The surface this nanobody covers on acyl carrier protein from Lactobacillaceae is mostly helical, with a short stretch of loop. It is rich in acidic side chains, with hydrophobic ones set among them.

Target sequence: MTRAEIFDKIADIIADRFETDRDQINEQLNFKKDLDADSIDFVEFVLELEDTFNAEISDEDAEKLMTVGEVVDYIVAHQTEDK

Starting nanobody: EVQLVESGGGLVQAGDSLRLSCTASGRIDSRDPMAWFRQAPGKEREFVSVIYRRLSGTDYADSVRGRFSISADSAKNTVYLQMNSLKPEDTAVYYCAVDTNPYYRGYLSESAYDHWGQGTQVTVSS

Folding the sequences together gives this model.
Amino acid sequence: MTRAEIFDKIADIIADRFETDRDQINEQLNFKKDLDADSIDFVEFVLELEDTFNAEISDEDAEKLMTVGEVVDYIVAHQTEDK
Amino acid sequence: EVQLVESGGGLVQAGDSLRLSCTASGRIDSRDPMAWFRQAPGKEREFVSVIYRRLSGTDYADSVRGRFSISADSAKNTVYLQMNSLKPEDTAVYYCAVDTNPYYRGYLSESAYDHWGQGTQVTVSS
Repeated sequence: MTRAEIFDKIADIIADRFETDRDQINEQLNFKKDLDADSIDFVEFVLELEDTFNAEISDEDAEKLMTVGEVVDYIVAHQTEDK
Repeated sequence: EVQLVESGGGLVQAGDSLRLSCTASGRIDSRDPMAWFRQAPGKEREFVSVIYRRLSGTDYADSVRGRFSISADSAKNTVYLQMNSLKPEDTAVYYCAVDTNPYYRGYLSESAYDHWGQGTQVTVSS
């Protein structure tokens, strides 16, 4: 998947989960500061990312992902080829 | 197939504490939510608490928030519900549940969970 495609999928997930307008989602968006995500919101988001992208995101790595752009970069760097 | 066995129920007085355990007989993925529900006589089964064993993700029904605490021991395939400051209105059969094919949404709904224990009775007398 291209970086643009990865961003679009992540943004769609965020818009749906956090009831946020798609056009307000950019790479600088912060999950805790801008979306007021609690622990259950964040863990469910991470798990949906794992399923969507067929990825394994350790708790240690997930705890470092503060913004949408960081998540996109992480997925780009760790993606397996779709089959 | 996953089987869930609850234990720790009993008869206690108002203000007492009780700890429930739920042990799975099969391997449960750390990404699968596990929950406690309860059903009081004449009432619908209601959500109590949920845990993901990832990222310390937990939630509670408002009626128990601050009194109950959910935790897990992944090595023992066990989830616990610590119930403090128990009230007569906490009297119910408590059920453990897991969703082994999660969509990571709707964890408050009993329909989200595909495996259930037999339940353990908790009775709180005044």

Numbering runs sequentially along each chain rather than by an antibody scheme. All structures and binding effects here are computed, not measured, and may be mistaken. Each step swaps binder residues in the parent, the best design so far.

## Step 1: Y52K/L55H/S56N

All three swaps fall in CDR2. Y52 lies against target I40, V43, E44 and L47 and hydrogen-bonds to E44. L55 nestles among target F42, V43, V46, D59, A62 and E63, its backbone bonded to D59, while S56 grazes target S39.

The predicted outcome for binding is a steep decline. No reliable bound arrangement emerges. Putting polar side chains on hydrophobic surface is a likely cause, though the swaps cannot be judged separately.

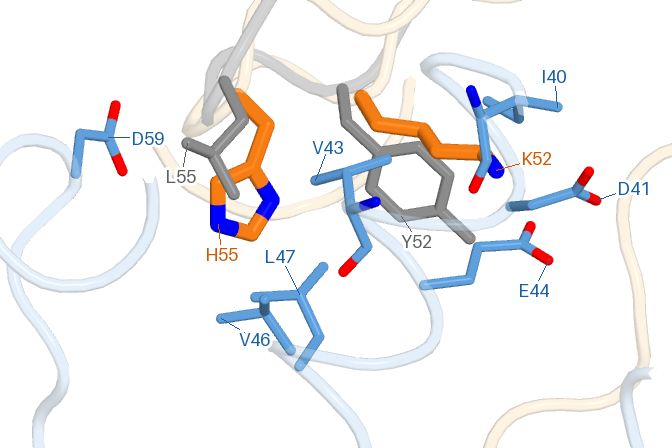
Y52K and L55H, overlaid on the parent's pose near target I40, V43, E44 and L47, with old side chains gray, new ones orange and target residues blue. Here and below, any dashes link polar atoms that lie close in one sampled model; some don't hold up in repeat predictions, and the text doesn't count them.

## Step 2: P102L

P102, in CDR3, has no lasting contact with the target. In the P102L variant, predicted recognition about equals the parent's. Leucine finds no partner either, so its hydrophobic bulk probably has nothing to bury against. The parent stays.

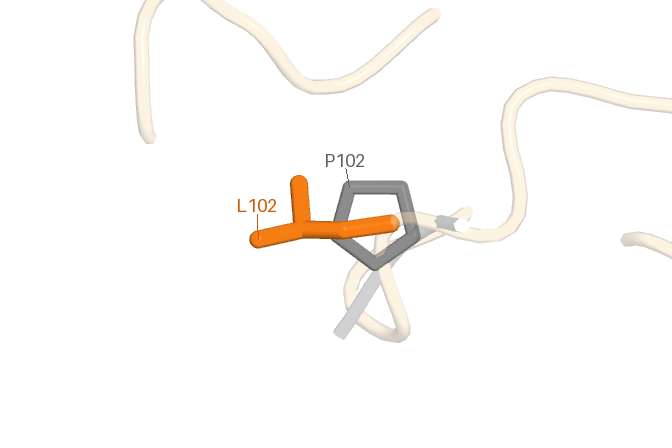
P102L, with no target residue near enough to draw.

## Step 3: G57F

G57, in CDR2, just brushes target S39, I40 and V43. The computed consequence of G57F for complex formation is a large loss. The binder no longer docks convincingly, suggesting that the gap beside this glycine cannot hold an aromatic ring.

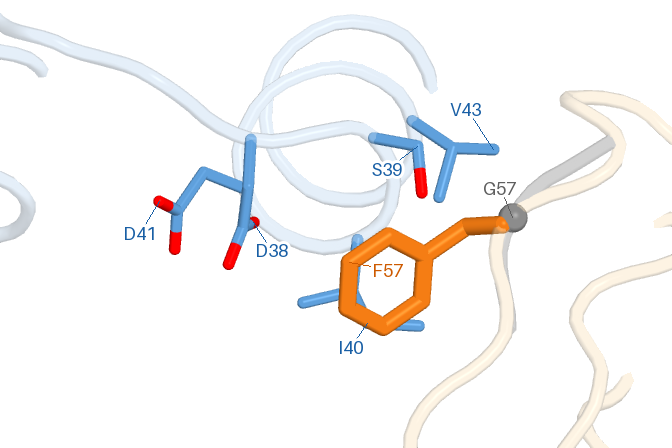
G57F, overlaid on the parent's pose beside target S39, I40 and V43.

## Step 4: R31L

R31, in CDR1, rests on target L47 and forms a salt bridge with target E50. Upon R31L, the complex is predicted to form less readily.

Leucine holds neither contact. Binder Y52 also lets go of target E44, which hydrogen-bonds to binder Y104 instead, and binder R54 leaves target L47. Arginine's reach and positive charge probably suit this acidic edge and help seat its neighbors.

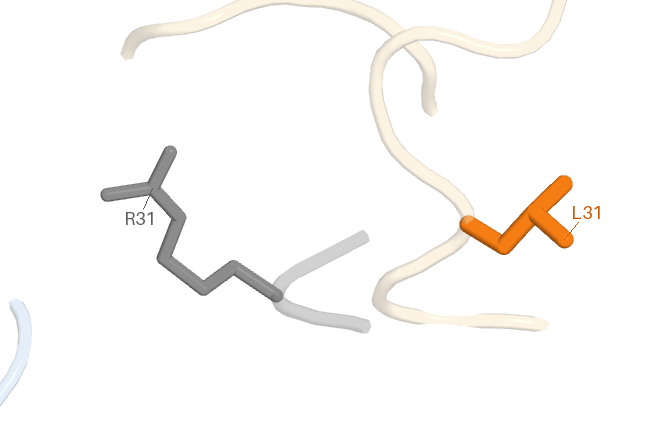
R31L, with the parent overlaid on the variant's pose.

## Step 5: R54F/G57W/P102N

R54, in CDR2, forms salt bridges with target E50 and D59, hydrogen-bonds to the backbone of target I57 and leans on L47. Binder G57 has only glancing contacts, and P102 none that last.

With these swaps in place, the binder is expected to bind far worse. Its placement becomes uncertain. Phenylalanine cannot replace arginine's polar bonds, and tryptophan probably crowds position 57 as in step 3; either could suffice.

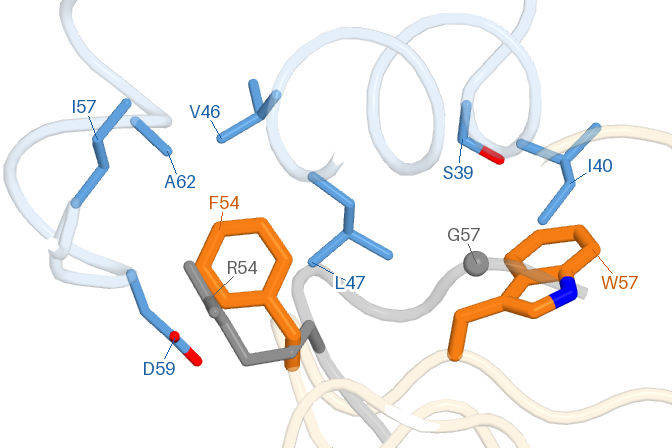
R54F and G57W near target S39, I40, L47, I57 and D59.

## Step 6: R31H/T58N/Y104W

Y104, in CDR3, lies along target E44, L47, E48 and D51, its backbone hydrogen-bonded to target R17. Binder R31 meets target L47 and E50, and binder T58 skims target S39 and I40.

The modelled outcome is a decline in binding. W104 keeps most of tyrosine's contacts and hydrogen-bonds to D51, while N58 skims only I40. H31 retains L47 but lacks the salt bridge. Binder R54 slips off target L47, and binder R105 off target R17. Losing R31 may matter, as in step 4, but no swap is isolated.

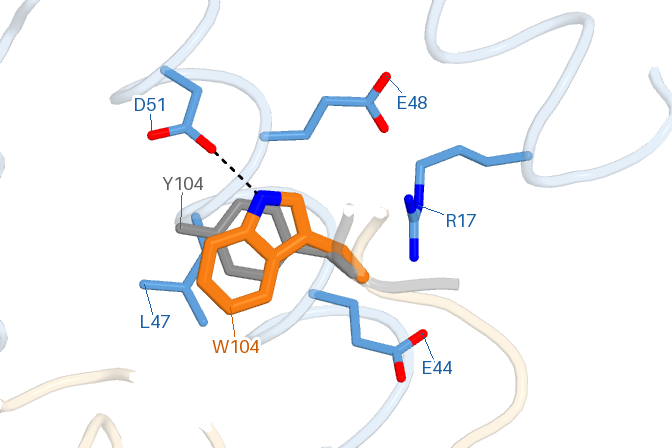
Y104W beside target R17, E44, L47, E48 and D51.

## Step 7: V50Y

Binder V50, in CDR2, makes slight contact with target I40. In the V50Y variant, predicted recognition is far poorer than the parent's. No dependable complex appears. Tyrosine is probably too large here: a light contact need not mean spare room.

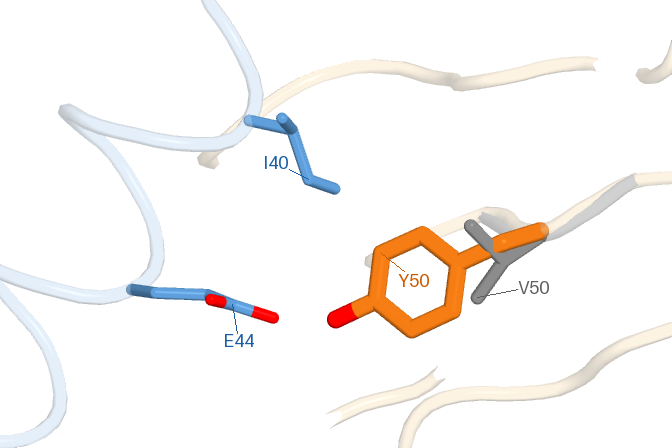
V50Y, overlaid on the parent's pose near target I40 and E44.

## Step 8: Y52L

Binder Y52 covers target I40, V43 and L47 and hydrogen-bonds to E44. The predicted consequence of Y52L is a large loss in complex formation.

The docking becomes unreliable, and here one swap is responsible. Hydrophobicity alone seems insufficient, since leucine lacks both the broad ring and the hydroxyl that suit this mixed patch.

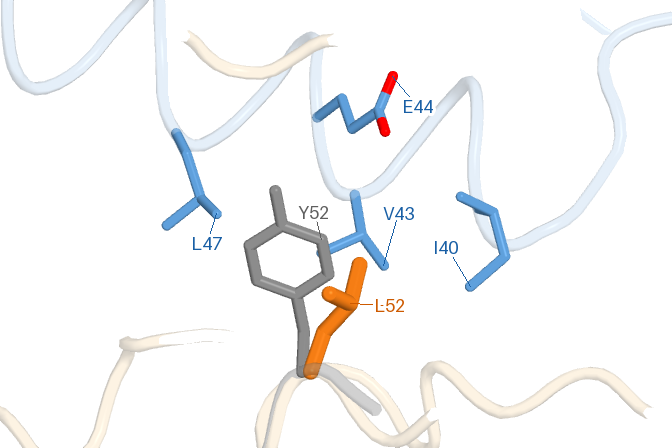
Y52L among target I40, V43, E44 and L47.

## Step 9: R31Y/Y104N

Binder R31 and Y104 both touch target L47, with R31 also pairing with target E50 and Y104 running along the acidic helix. Upon these swaps, the modelled complex forms much less readily.

No clear binding geometry remains. Removing a positive charge and a broad ring together may weaken both loops' hold.

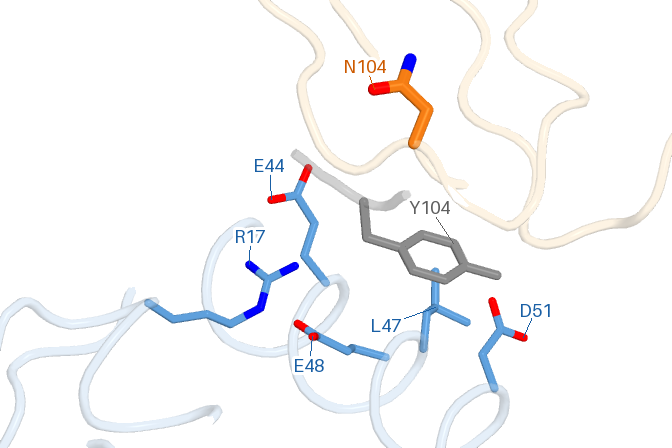
Y104N, overlaid on the parent's pose beside target R17, E44, L47, E48 and D51.

## Step 10: L55P/P102A/Y103W

Binder L55 occupies the patch around target F42, V43 and V46 and bonds to target D59 through its backbone. In CDR3, P102 stands clear and Y103 grazes target R17.

With these swaps in place, the binder is predicted to bind far worse. It finds no settled position. L55P is a natural suspect, because proline has no backbone NH to donate and restricts the loop's shape, but the others may contribute.

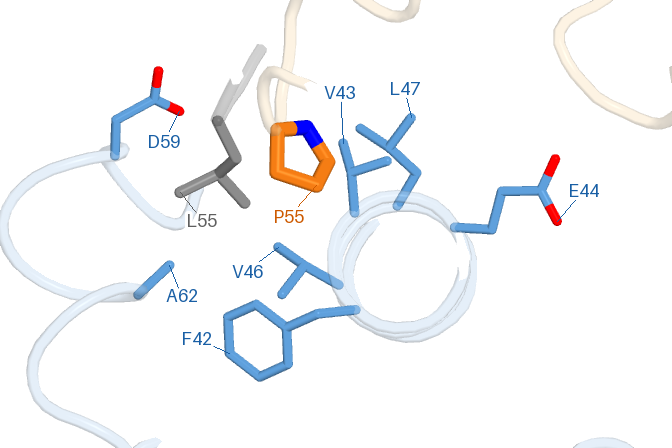
L55P, overlaid on the parent's pose near target F42, V43, V46, D59 and A62.

## Step 11: L55W/Y104K

Binder L55 sits against target V43, V46 and A62, and binder Y104 against target L47 and its acidic neighbors. The computed outcome is a sharp decline in binding.

The model cannot place this variant with confidence. Tryptophan may overfill leucine's niche, while lysine, despite its complementary charge, lacks tyrosine's flat packing face.

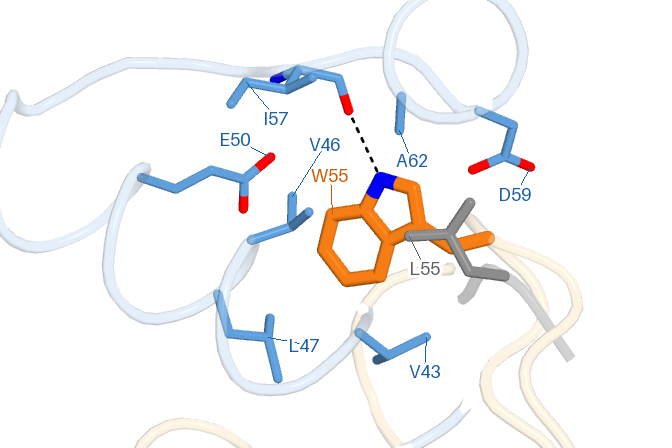
L55W near target V43, V46, L47, D59 and A62.

## Step 12: G57A

Binder G57 sits just within reach of target S39, I40 and V43. In the G57A variant, predicted recognition improves over the parent's.

Alanine now fits firmly against those same residues. Its methyl group apparently fills a gap too small for phenylalanine or tryptophan. This variant becomes the parent.

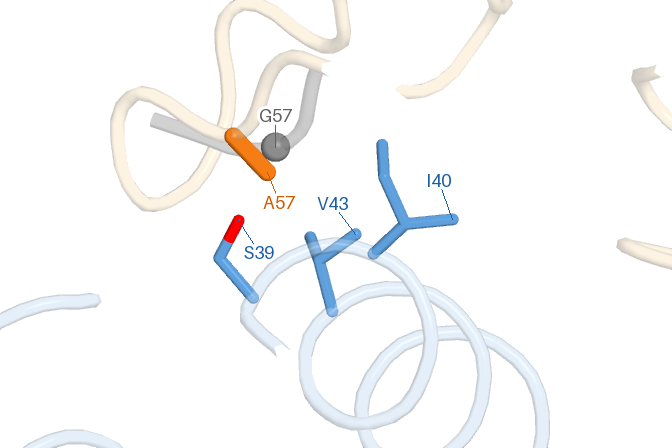
G57A beside target S39, I40 and V43.

## Step 13: Y52A/R54I/D59N

In CDR2, Y52 covers target V43 and its neighbors, and R54 pairs with target E50 and D59. The binder's own D59 rests on target I40.

The expected consequence for complex formation is a large loss. No credible docking survives. Step 8 suggests that losing Y52 could be enough, so little can be concluded about the other swaps.

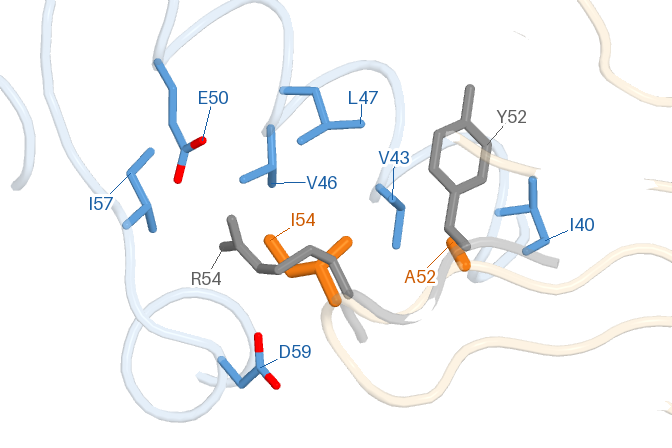
Y52A and R54I near target I40, V43, L47, E50 and D59.

## Step 14: A57G/Y104G

Binder A57 presses on target S39, I40 and V43. Binder Y104 contacts target E44, L47 and E48 and bonds to R17. Upon these swaps, the complex is predicted to form far less readily.

G57 again only brushes its neighbors, and G104 merely grazes E44. Undoing step 12 presumably explains part of the drop, and losing the tyrosine's contacts the rest.

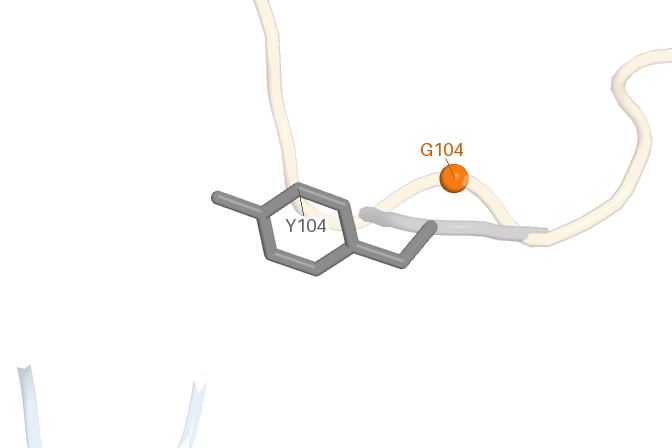
Y104G, with the parent overlaid on the variant's pose.

## Step 15: M34I/Y103S

Neither M34, in CDR1, nor Y103, in CDR3, touches the target consistently in this parent. With M34I/Y103S in place, the binder is expected to bind better.

The new residues make no lasting contact either, so contacts do not explain the gain; an effect on loop shape is possible. Both swaps carry forward.

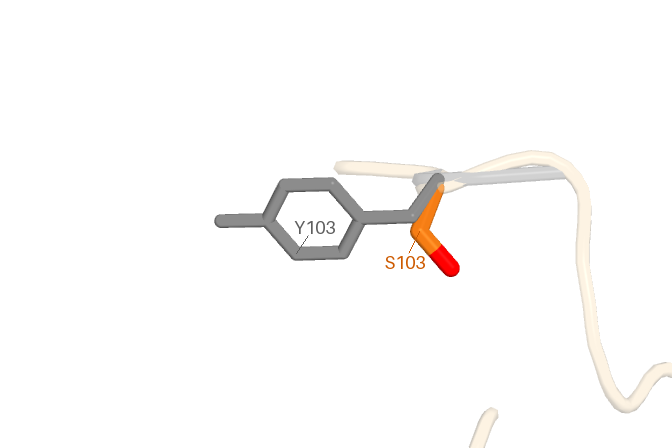
Y103S, with no target residue near enough to draw.

## Step 16: S30D/P102G/L108G

S30, in CDR1, and P102 and L108, in CDR3, all lack stable target contacts. The predicted outcome for binding is an improvement.

Only G102 reaches the target, lightly touching D51, which hardly accounts for the result. The glycines might let CDR3 settle more comfortably, but no swap can be credited alone. All three join the parent.

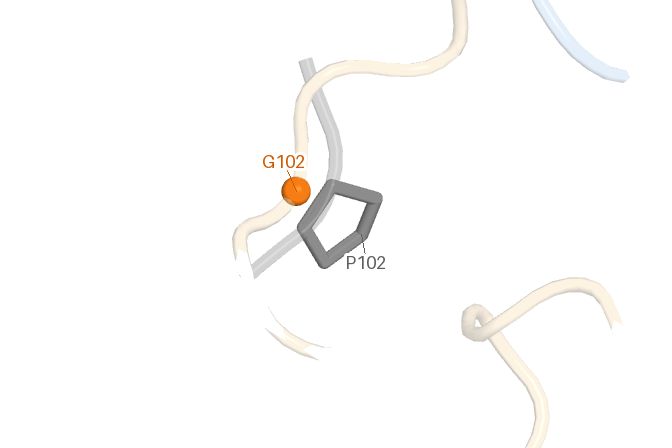
P102G, with no target residue near enough to draw.

## Step 17: Y52F/Y104L

Binder Y52 still covers target I40, V43 and L47 and hydrogen-bonds to E44. Binder Y104 lies on target E44 and L47, its backbone bonded to R17. In the Y52F/Y104L variant, modelled recognition is poorer than the parent's.

F52 keeps the hydrophobic contacts and L104 keeps R17 and L47, adding E48, but both lose E44. Binder R54 gains packing against target D59, while binder R105 loses its packing on target R17 and its salt bridge to E48. The pattern suggests that the ring at 52 preserves the docking, while the tyrosines together secure the polar contacts.

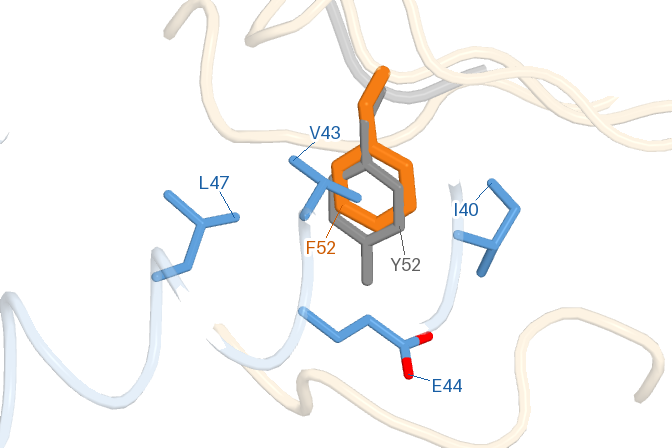
Y52F among target I40, V43, E44 and L47.

## Step 18: Y104K/R105H

Binder Y104 holds target R17, E44 and L47. Next to it, R105 forms salt bridges with target D16 and E48 and lies against R17 despite their like charges.

The computed consequence for complex formation is a loss. Neither new residue keeps a steady contact. Histidine, shorter and mostly neutral, probably cannot bridge the acids, and lysine seems a poor substitute for the ring.

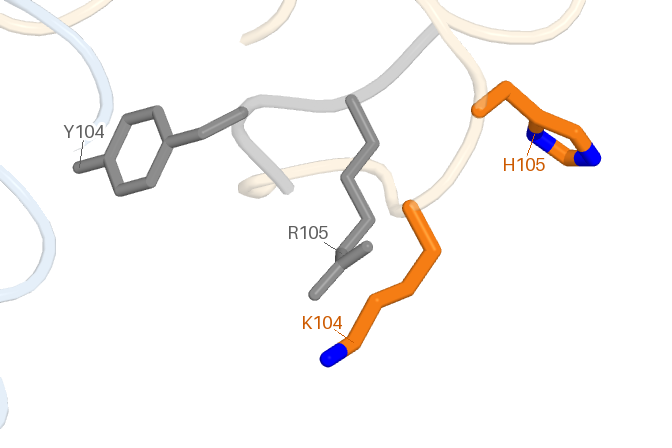
Y104K and R105H, with the parent overlaid on the variant's pose.

## Step 19: S103H/Y104S

Binder S103 grazes target R17, while Y104 bonds to R17 and rests on target E44 and L47. Upon these swaps, the complex is expected to form less readily.

H103 only skims L47, and S104 only E44. Binder R105 again loses its R17 packing and E48 salt bridge, as in step 17, hinting that Y104 helps position it.

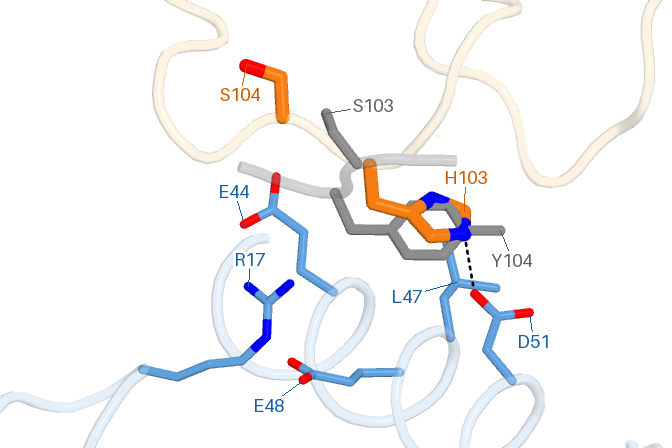
S103H and Y104S near target R17, E44, L47, E48 and D51.

## The resulting design

The best design comes from step 16 and carries S30D/M34I/G57A/P102G/Y103S/L108G. It is predicted to bind far better than the starting nanobody, with a confidently modelled interface.

Final sequence: EVQLVESGGGLVQAGDSLRLSCTASGRIDDRDPIAWFRQAPGKEREFVSVIYRRLSATDYADSVRGRFSISADSAKNTVYLQMNSLKPEDTAVYYCAVDTNGSYRGYGSESAYDHWGQGTQVTVSS

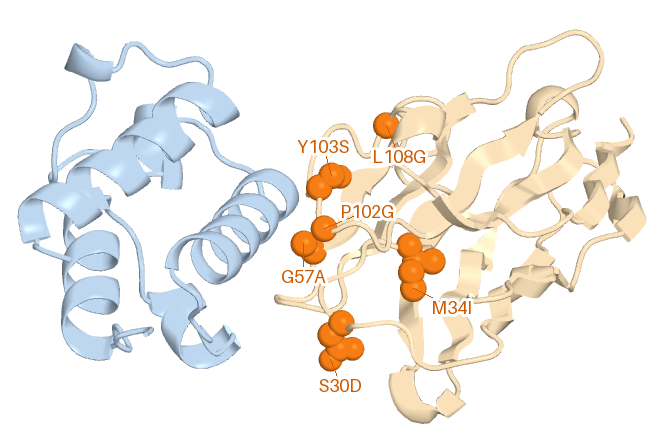
The final complex, with the target pale blue, the binder pale orange and side chains that differ from the start as orange spheres.

## What this target wants

The predictions favor a close CDR2 fit over target I40, V43, V46 and L47. That means tyrosine at binder position 52, also bonding to target E44, and alanine at 57. L55 appears well matched to its hydrophobic niche, although it is never swapped alone.

Around this core, the predictions favor arginines. Binder R54 pairs with target E50 and D59, and R105 with target D16 and E48. R31 is preferred to leucine, though in the final model it keeps only its contact with target L47. Y104 supplies a broad face against target E44 and L47 and a backbone bond to R17. Evidence for positions 54, 104 and 105 likewise comes only from combined swaps.

The models argue against aromatic bulk at binder positions 50 and 57, and against giving up the contacting tyrosines or arginines. Positions with little or no target contact, such as 30, 34, 102, 103 and 108, offer more freedom, and combined swaps there can improve predicted binding for reasons the contacts leave open.